# Reviewing a minibinder for a Prevotellaceae single-stranded DNA-binding protein

A tyrosine stands out from the strands that form this binding site, offering an aromatic ring for packing and a hydroxyl for hydrogen bonds among many charged neighbours. It belongs to the target, the single-stranded DNA-binding protein from Prevotellaceae.

Target sequence: MNKVMLIGNVGKEPDVRYYDADQCVAKVTLATTERGYVLKNGTKVPDRTDWHSLVFYRQLAKIVEQYVHKGDKLYVEGRLRYNTYDDQQGRRHYVTEIQVENLELLTPKPKPAAEESKATKPASPKQGIDEELPF

Starting binder: GLQEMADDMFNLPFSLDTHFFEYGPGPSPEARGILNLAHEKIAQEDPEYARRLRSAIDRGEFAAAVDVVLAFAREYARRANQ

Computed backbone of the complex, before any changes:
């Protein structure tokens, strides 16, 4: 099993690229923060923030393009992907990305009053998530 | 599957240069390493694209090498949608 589940905040505007009319990739940097605390002896443990590289393909990438912005809170499920390459100086680079398979938007969106008066266009990202993913 | 191979191969030019599609293909210090990785992956699936890619890399024509990777991604996405 290769499974990652994260809740965090988007670090910058998503980077979205198309290689064909309906073929696109979105890259998102997601921050997760573990709160610091104080030990019984008075020692302070600082906050720890980790940065994750998320990759979205095709329909999920289109949802990211339309609905995801810097600072937004996301829930994501996906799998780890690894690549290794050597640069011109012979140094080895390790690239870890999370291929996202499921996305939930957790930041409430402000609603224009006119749209609220008309009952119910879903603003939920679930329409763009592949609900057919079996696990 | 064919679509996953296409997606993976398109994502590699993204890693080469995050501005690749806005400013055109250009070299980076990591370009040869990433293109060699693309060659390794393509060679497992399609020897003809792999030969084209190896040739461009060996000539130092990195823009042409990226174009071979993109051609592979587009062709395999087309096949996946047939």
């Amino acid at each position: 099993m290769n499974k990652v589940m994260l809740i965090g905040n988007v670090g910058k505007e998503p980077d979205v690229r198309y290689y064909d009319a309906d073929q696109c990739v979105a890259k998102v940097t997601l921050a997760t923060t573990e709160r610091g605390y104080v030990l019984k002896n008075g020692t302070k443990v600082p906050d720890r923030t980790d940065w994750h590289s998320l990759v979205f393909y095709r329909q999920l990438a289109k949802i990211v393009e339309q609905y995801v912005h810097k600072g937004d809170k996301l829930y994501v499920e996906g799998r780890l992907r690894y690549n290794t390459y050597d640069d011109q100086q012979g140094r080895r680079h390790y690239v870890t990305e999370i291929q996202v398979e499921n996305l939930e938007l957790l930041t409430p969106k402000p609603k224009p009053a006119a749209e609220e008066s008309k009952a119910t266009k879903p603003a939920s990202p679930k329409q763009g998530i592949d609900e057919e993913l079996p696990f | 599957g064919l679509q996953e191979m296409a997606d993976d191969m398109f994502n590699l030019p993204f890693s080469l240069d995050t501005h690749f599609f806005e400013y055109g293909p250009g070299p980076s210090p990591e370009a040869r390493g990433i293109l060699n990785l693309a060659h390794e992956k393509i060679a497992q699936e399609d020897p003809e694209y792999a030969r084209r890619l190896r040739s461009a890399i060996d000539r130092g024509e990195f823009a042409a090498a990226v174009d071979v990777v993109l051609a592979f991604a587009r062709e395999y996405a087309r096949r996946a949608n047939q």

The tyrosine is target Y19. The 82-residue starting binder meets it with helices 1 and 4, while helix 2 lies against target N83 and Y85. All structures and binding outcomes here are computer predictions, not measurements. Each mutant is made from the working design, the best one so far, and compared with it.

## A73→V

With A73→V applied, predicted binding to the target is greatly reduced. Binder A73, in helix 4, rests against target Y19, and the valine mutant has no reliable bound pose. Valine branches close to the backbone and probably needs more room than this spot allows. The starting binder remains the working design.

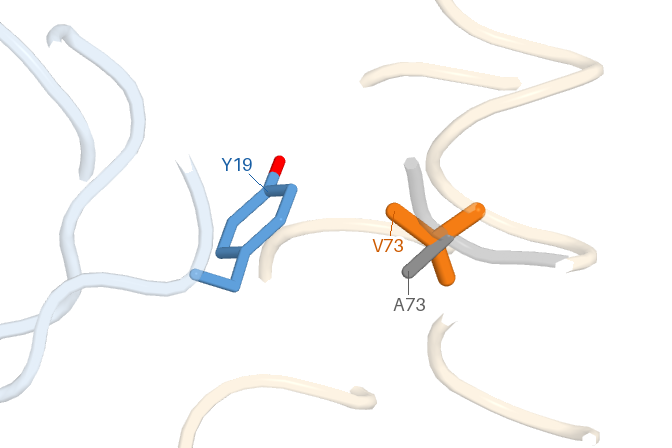
A73→V beside target Y19, with the old side chain in gray, the new one in orange and target residues in blue. In every panel, a dashed line is a polar contact in that particular model; the text counts only contacts that most of the models share.

## G33→A

Once G33→A is introduced, the modelled interaction stays about the same. Binder G33, in helix 2, only grazes target Y85 and D86, whereas alanine packs against Y85. Helix 1 both gains and loses contacts, and the added methyl brings no clear net benefit, so glycine stays.

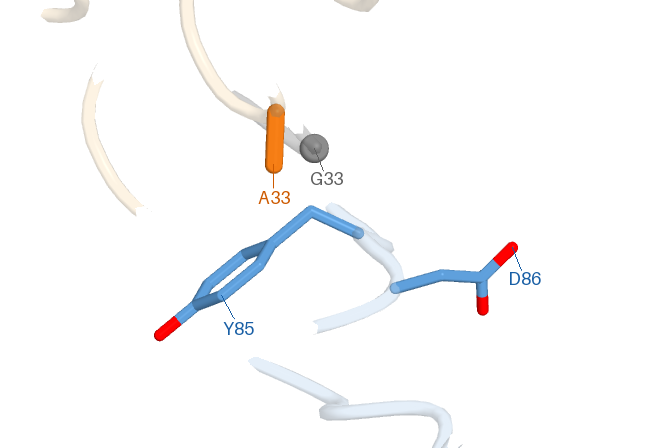
G33→A with target Y85 and D86.

## D8→R

As long as D8→R is included, the binder is expected to fall far short of the working design. Binder D8, in helix 1, forms a salt bridge with target R81. The mutant cannot be placed with confidence, plausibly because arginine turns that attraction into repulsion.

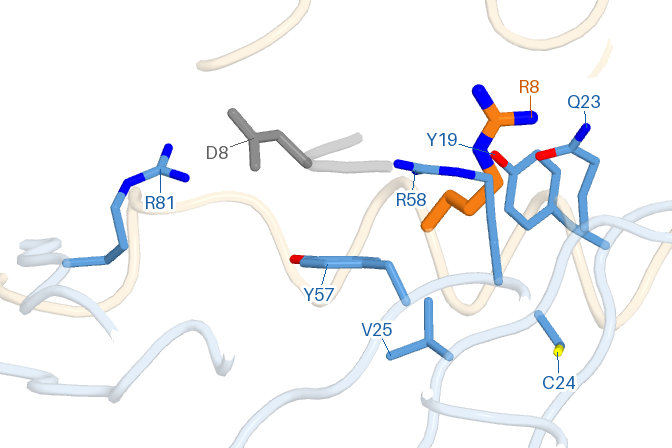
D8→R with target residues including Y57, R58 and R81.

## N81→S

Following N81→S, the complex shows impaired predicted binding. Binder N81, in helix 4, makes only glancing contact with target Q23, yet the serine mutant's position on the target is uncertain. So small a contact does not explain the loss.

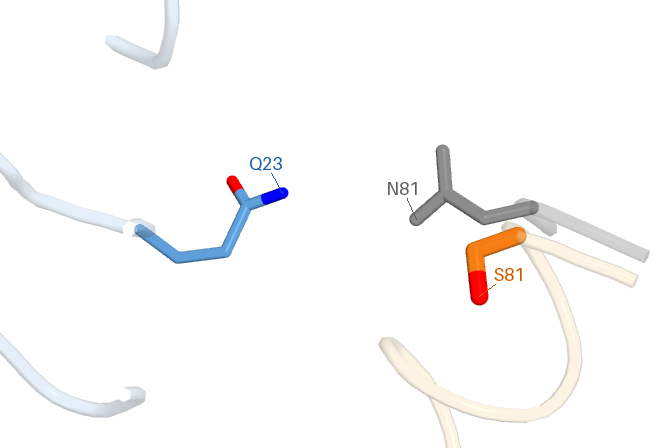
Binder N81→S near target Q23.

## D7→Y

With D7→Y applied, computed binding drops sharply. Binder D7 hydrogen-bonds to target Y19, lies against Y57 and pairs with the positive charge of R58. No dependable pose emerges for tyrosine, which cannot form the salt bridge and may be too large for the space.

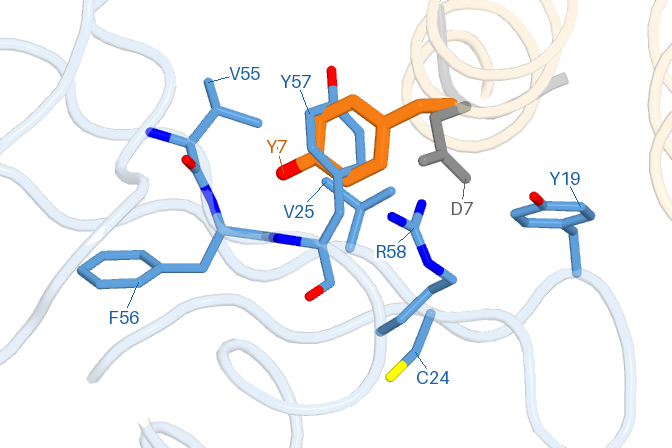
D7→Y among target residues including Y19, Y57 and R58.

## E4→H

Once E4→H is introduced, the predicted interaction weakens greatly. Binder E4, early in helix 1, makes a salt bridge with target R79, and the mutant has no convincing binding mode. Histidine is shorter and mostly neutral, so it is probably a poor partner for arginine.

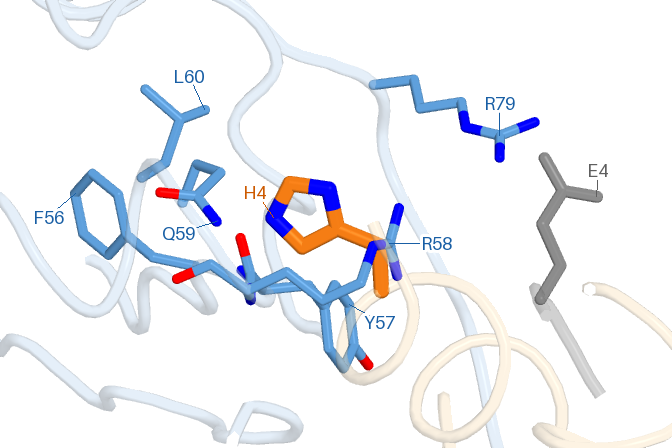
E4→H with target residues including Y57, R58 and R79.

## A6→G

With A6→G included, the binder is predicted to trail the working design by a wide margin. Binder A6 only brushes target Y19, but the glycine mutant has no well-defined pose. That contact hardly accounts for the result; glycine's flexibility may instead destabilize helix 1.

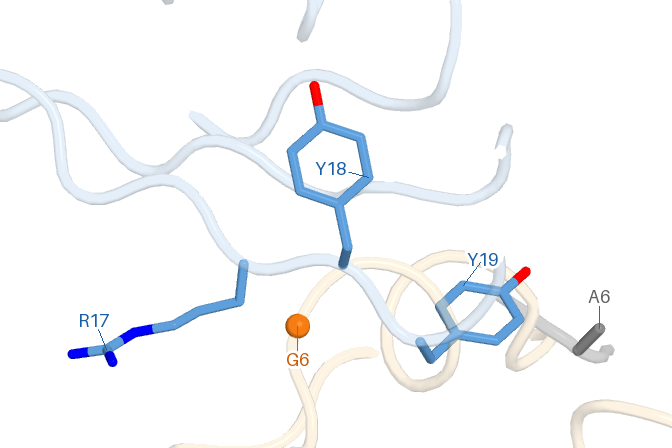
A6→G near target R17, Y18 and Y19.

## E4→A

Following E4→A, modelled binding is severely impaired. Alanine removes the carboxylate that pairs with target R79, and the mutant cannot be positioned reliably. Since alanine is small and suits a helix, lost charge is a likelier cause than crowding.

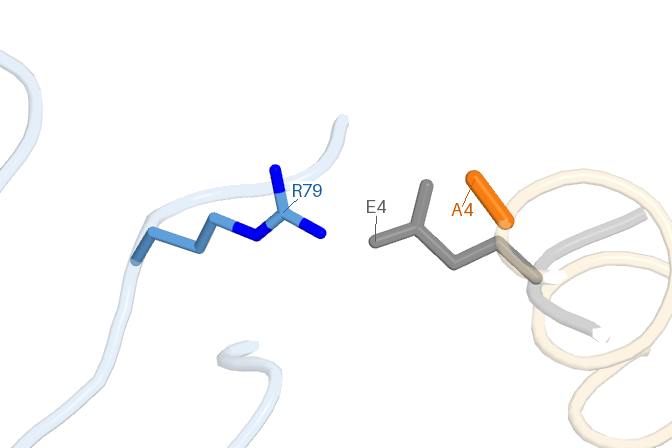
E4→A beside target R79.

## E4→W

With E4→W applied, binding is predicted to be much weaker. A large aromatic ring replaces the partner of target R79, leaving no trustworthy pose. Small, medium and large replacements all fare badly here, which suggests that the negative charge matters. The working design is still the starting binder.

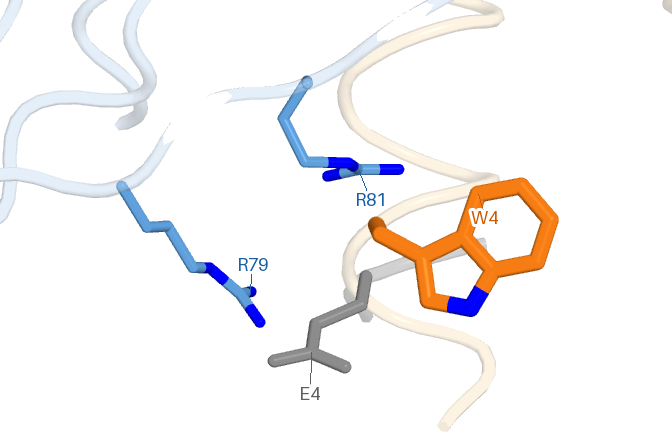
E4→W with target R79 and R81.

## L37→G

Once L37→G is introduced, the computed interaction persists at about the same strength. Binder L37, in helix 2, sits against target N83, while glycine just skims T84. The pose shifts: binder F10 and P13 gain contacts around target Y19 as binder Q3 and D7 lose their hydrogen bonds to it. These changes may offset one another, and leucine is retained.

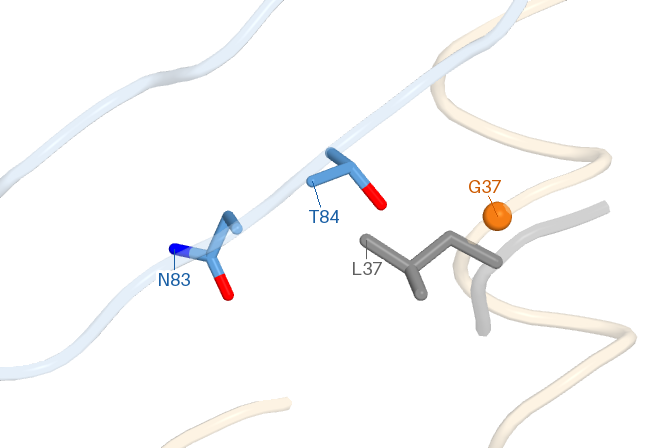
L37→G with target N83 and T84.

## S15→M

As long as S15→M is included, the binder is expected to outbind the working design. Binder S15, in helix 1, hydrogen-bonds to target K27; methionine gives this up and reaches V95. Covering that nonpolar side chain plausibly pays more than a polar bond that competes with water.

Elsewhere, binder E4 gains a salt bridge to target R81. Binder F10 trades packing against target R17 for Q23 and adds a backbone hydrogen bond to Y19, while binder Q3 and D7 lose their bonds to that tyrosine. This mutant becomes the working design.

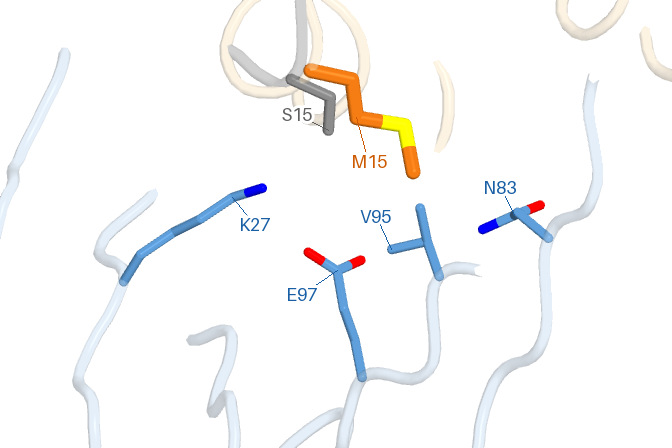
S15→M with target K27, N83, V95 and E97.

## F14→R

Following F14→R, the complex shows far poorer predicted binding. The ring of binder F14 lies across target D15, R17, V25 and K27, and the mutant has no reliable placement. Arginine probably sacrifices that packing while bringing a positive charge close to target R17 and K27.

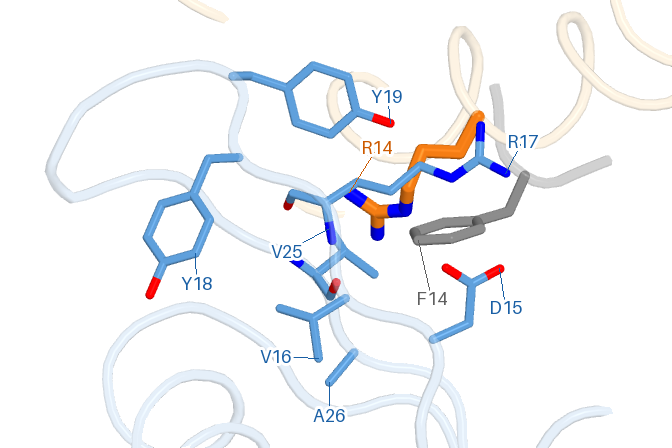
F14→R with target residues including D15, R17 and V25.

## G33→L

With G33→L applied, modelled binding is greatly reduced. Binder G33 sits just within reach of target Y85 and D86, and leucine leaves the bound arrangement uncertain. Alanine is tolerated in the starting binder, so there appears to be room for a methyl but not for a bulky, branched chain.

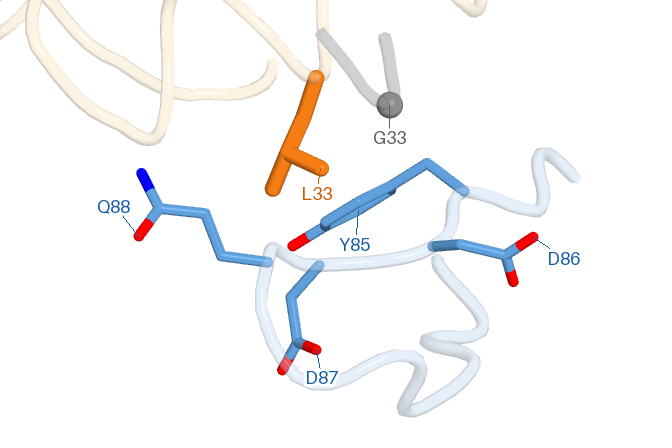
G33→L with target Y85, D86, D87 and Q88.

## K41→E

Once K41→E is introduced, the predicted interaction weakens. Binder K41, in helix 2, lies near the like charge of target R81, so reversing it looks attractive on paper. However, lysine also hydrogen-bonds to target N83, which glutamate scarcely reaches, and a backbone hydrogen bond between binder P29 and target Q88 disappears too. Those losses seem to outweigh any relief from repulsion.

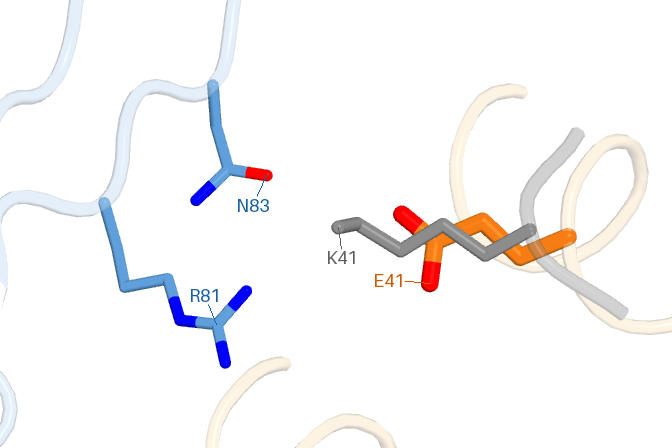
K41→E with target R81 and N83.

## F10→N

With F10→N included, the binder is expected to bind far less well than the working design. Binder F10 packs against target Y19 and Q23 and makes a backbone hydrogen bond to Y19. The mutant yields no credible pose, probably because a small polar amide cannot replace the ring's broad surface.

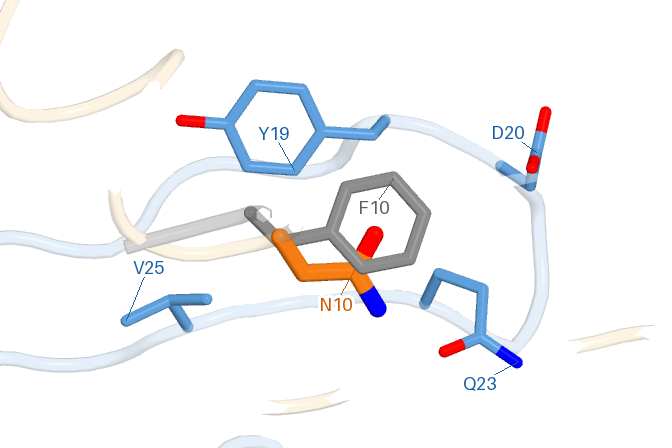
F10→N with target Y19, D20, Q23 and V25.

## I34→M

Following I34→M, computed binding is essentially unchanged. Both side chains lean on target Y85 from helix 2, suggesting that either hydrophobic shape serves. The working design keeps isoleucine and still carries only S15→M.

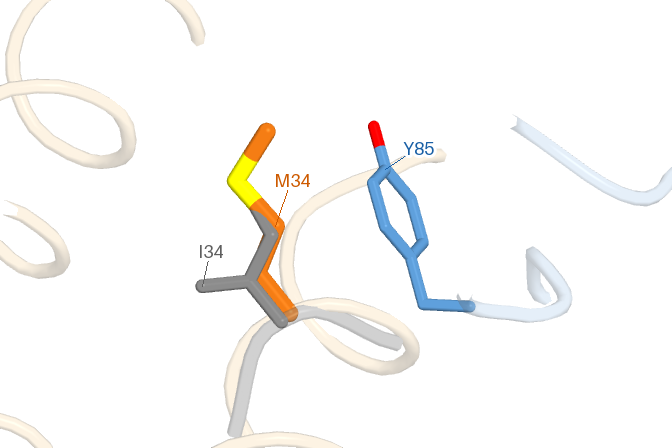
I34→M beside target Y85.

## F21→D

With F21→D applied, predicted binding is enhanced. Binder F21, in helix 1, rests against target R17, and aspartate converts that contact into a salt bridge. Charge pairing appears to suit this spot better than an aromatic ring.

Binder D17 also gains a hydrogen bond to target Y19, and binder P29 and L37 pick up packing with target Q88 and Y85, respectively. Binder Q3 and F10 lose hydrogen bonds. The replacement joins S15→M in the working design.

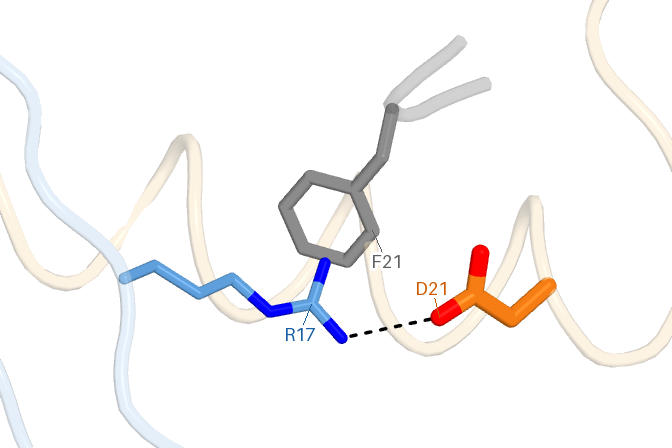
F21→D beside target R17.

## P13→L

Once P13→L is introduced, the modelled interaction strengthens greatly. Both residues pack against target Y19, so the partner is unchanged. Proline lacks the backbone hydrogen that a helix uses for bonding, and leucine may make helix 1 more regular while fitting the ring better.

Contacts change further away as well: binder Q3 and A77 engage target Q23, and binder M15 meets target Y85, although binder K41 loses its hydrogen bond to target N83. The replacement is carried forward.

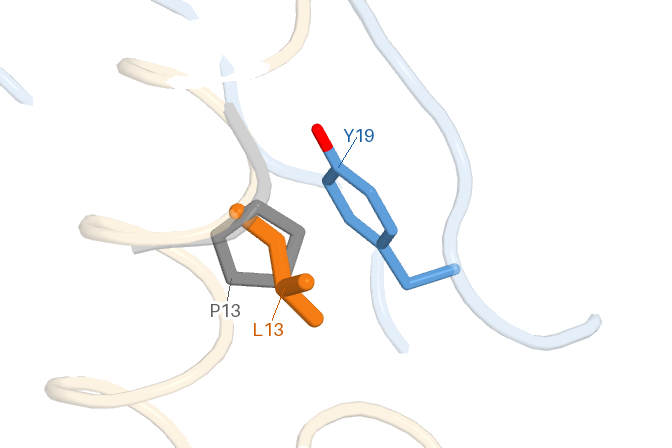
P13→L beside target Y19.

## F14→E

As long as F14→E is included, the binder is predicted to underperform the working design. Glutamate keeps contact with target R17, V25 and K27 and adds salt bridges to R17 and K27. However, it loses the ring's packing against target D15 and Y19 and puts a negative charge near D15. Since arginine also does worse, aromatic shape probably matters more here than either charge. Binder F14 stays.

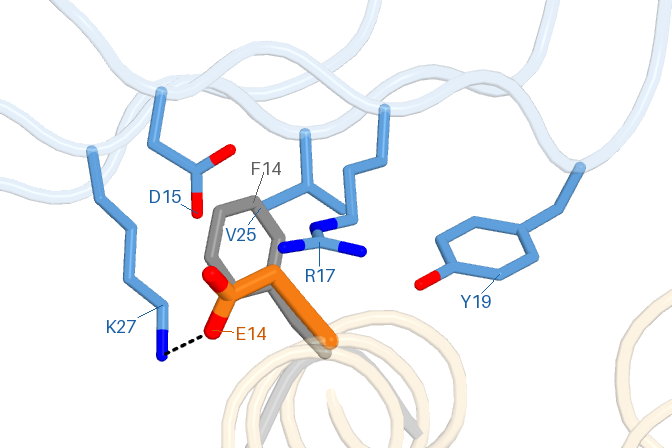
F14→E with target D15, R17, Y19, V25 and K27.

## What the target wants from a binder

The best design combines P13→L, S15→M and F21→D. It has a confidently modelled interface and is predicted to bind far better than the starting binder.

Final sequence: GLQEMADDMFNLLFMLDTHFDEYGPGPSPEARGILNLAHEKIAQEDPEYARRLRSAIDRGEFAAAVDVVLAFAREYARRANQ

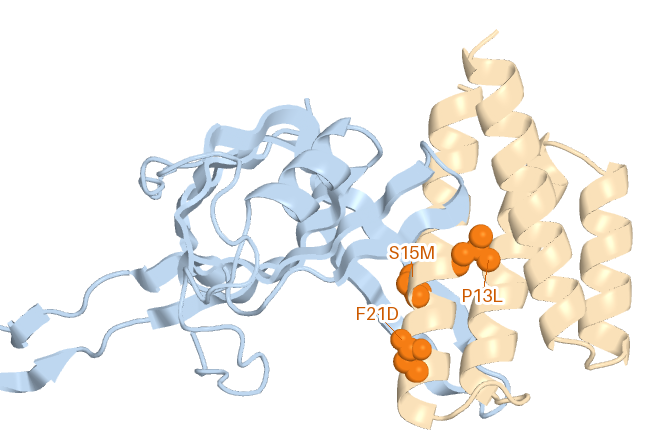
The whole final complex, with the target in pale blue, the binder in pale orange and the side chains that differ from the start as orange spheres.

The predictions favor a hydrophobic middle on binder helix 1. Aromatic F10 and F14, together with L13, gather around target Y19, and binder F14 also covers target V25 and its charged neighbours. Methionine is preferred over serine at binder position 15, where it ends up against target Y85.

They also favor acids on either side of that patch, facing the target's arginines. In the final model, binder E4, D7 and D21 pair with target R81, R58 and R17, respectively. Binder D8 is worth keeping too, although its starting salt bridge is absent from the final interface.

Binder helix 2 is partly forgiving: methionine at position 34 and glycine at 37 make little predicted difference, but position 33 does best when small, and lysine is preferred over glutamate at 41. Helix 4 favors alanine over valine at 73 and, for unclear reasons, asparagine over serine at 81.

The predictions argue against proline at binder position 13 or glycine at 6, against removing or reversing the acidic charges at 4, 7 and 8, and against trading the rings at 10 and 14 for polar or charged side chains, even where new salt bridges can form.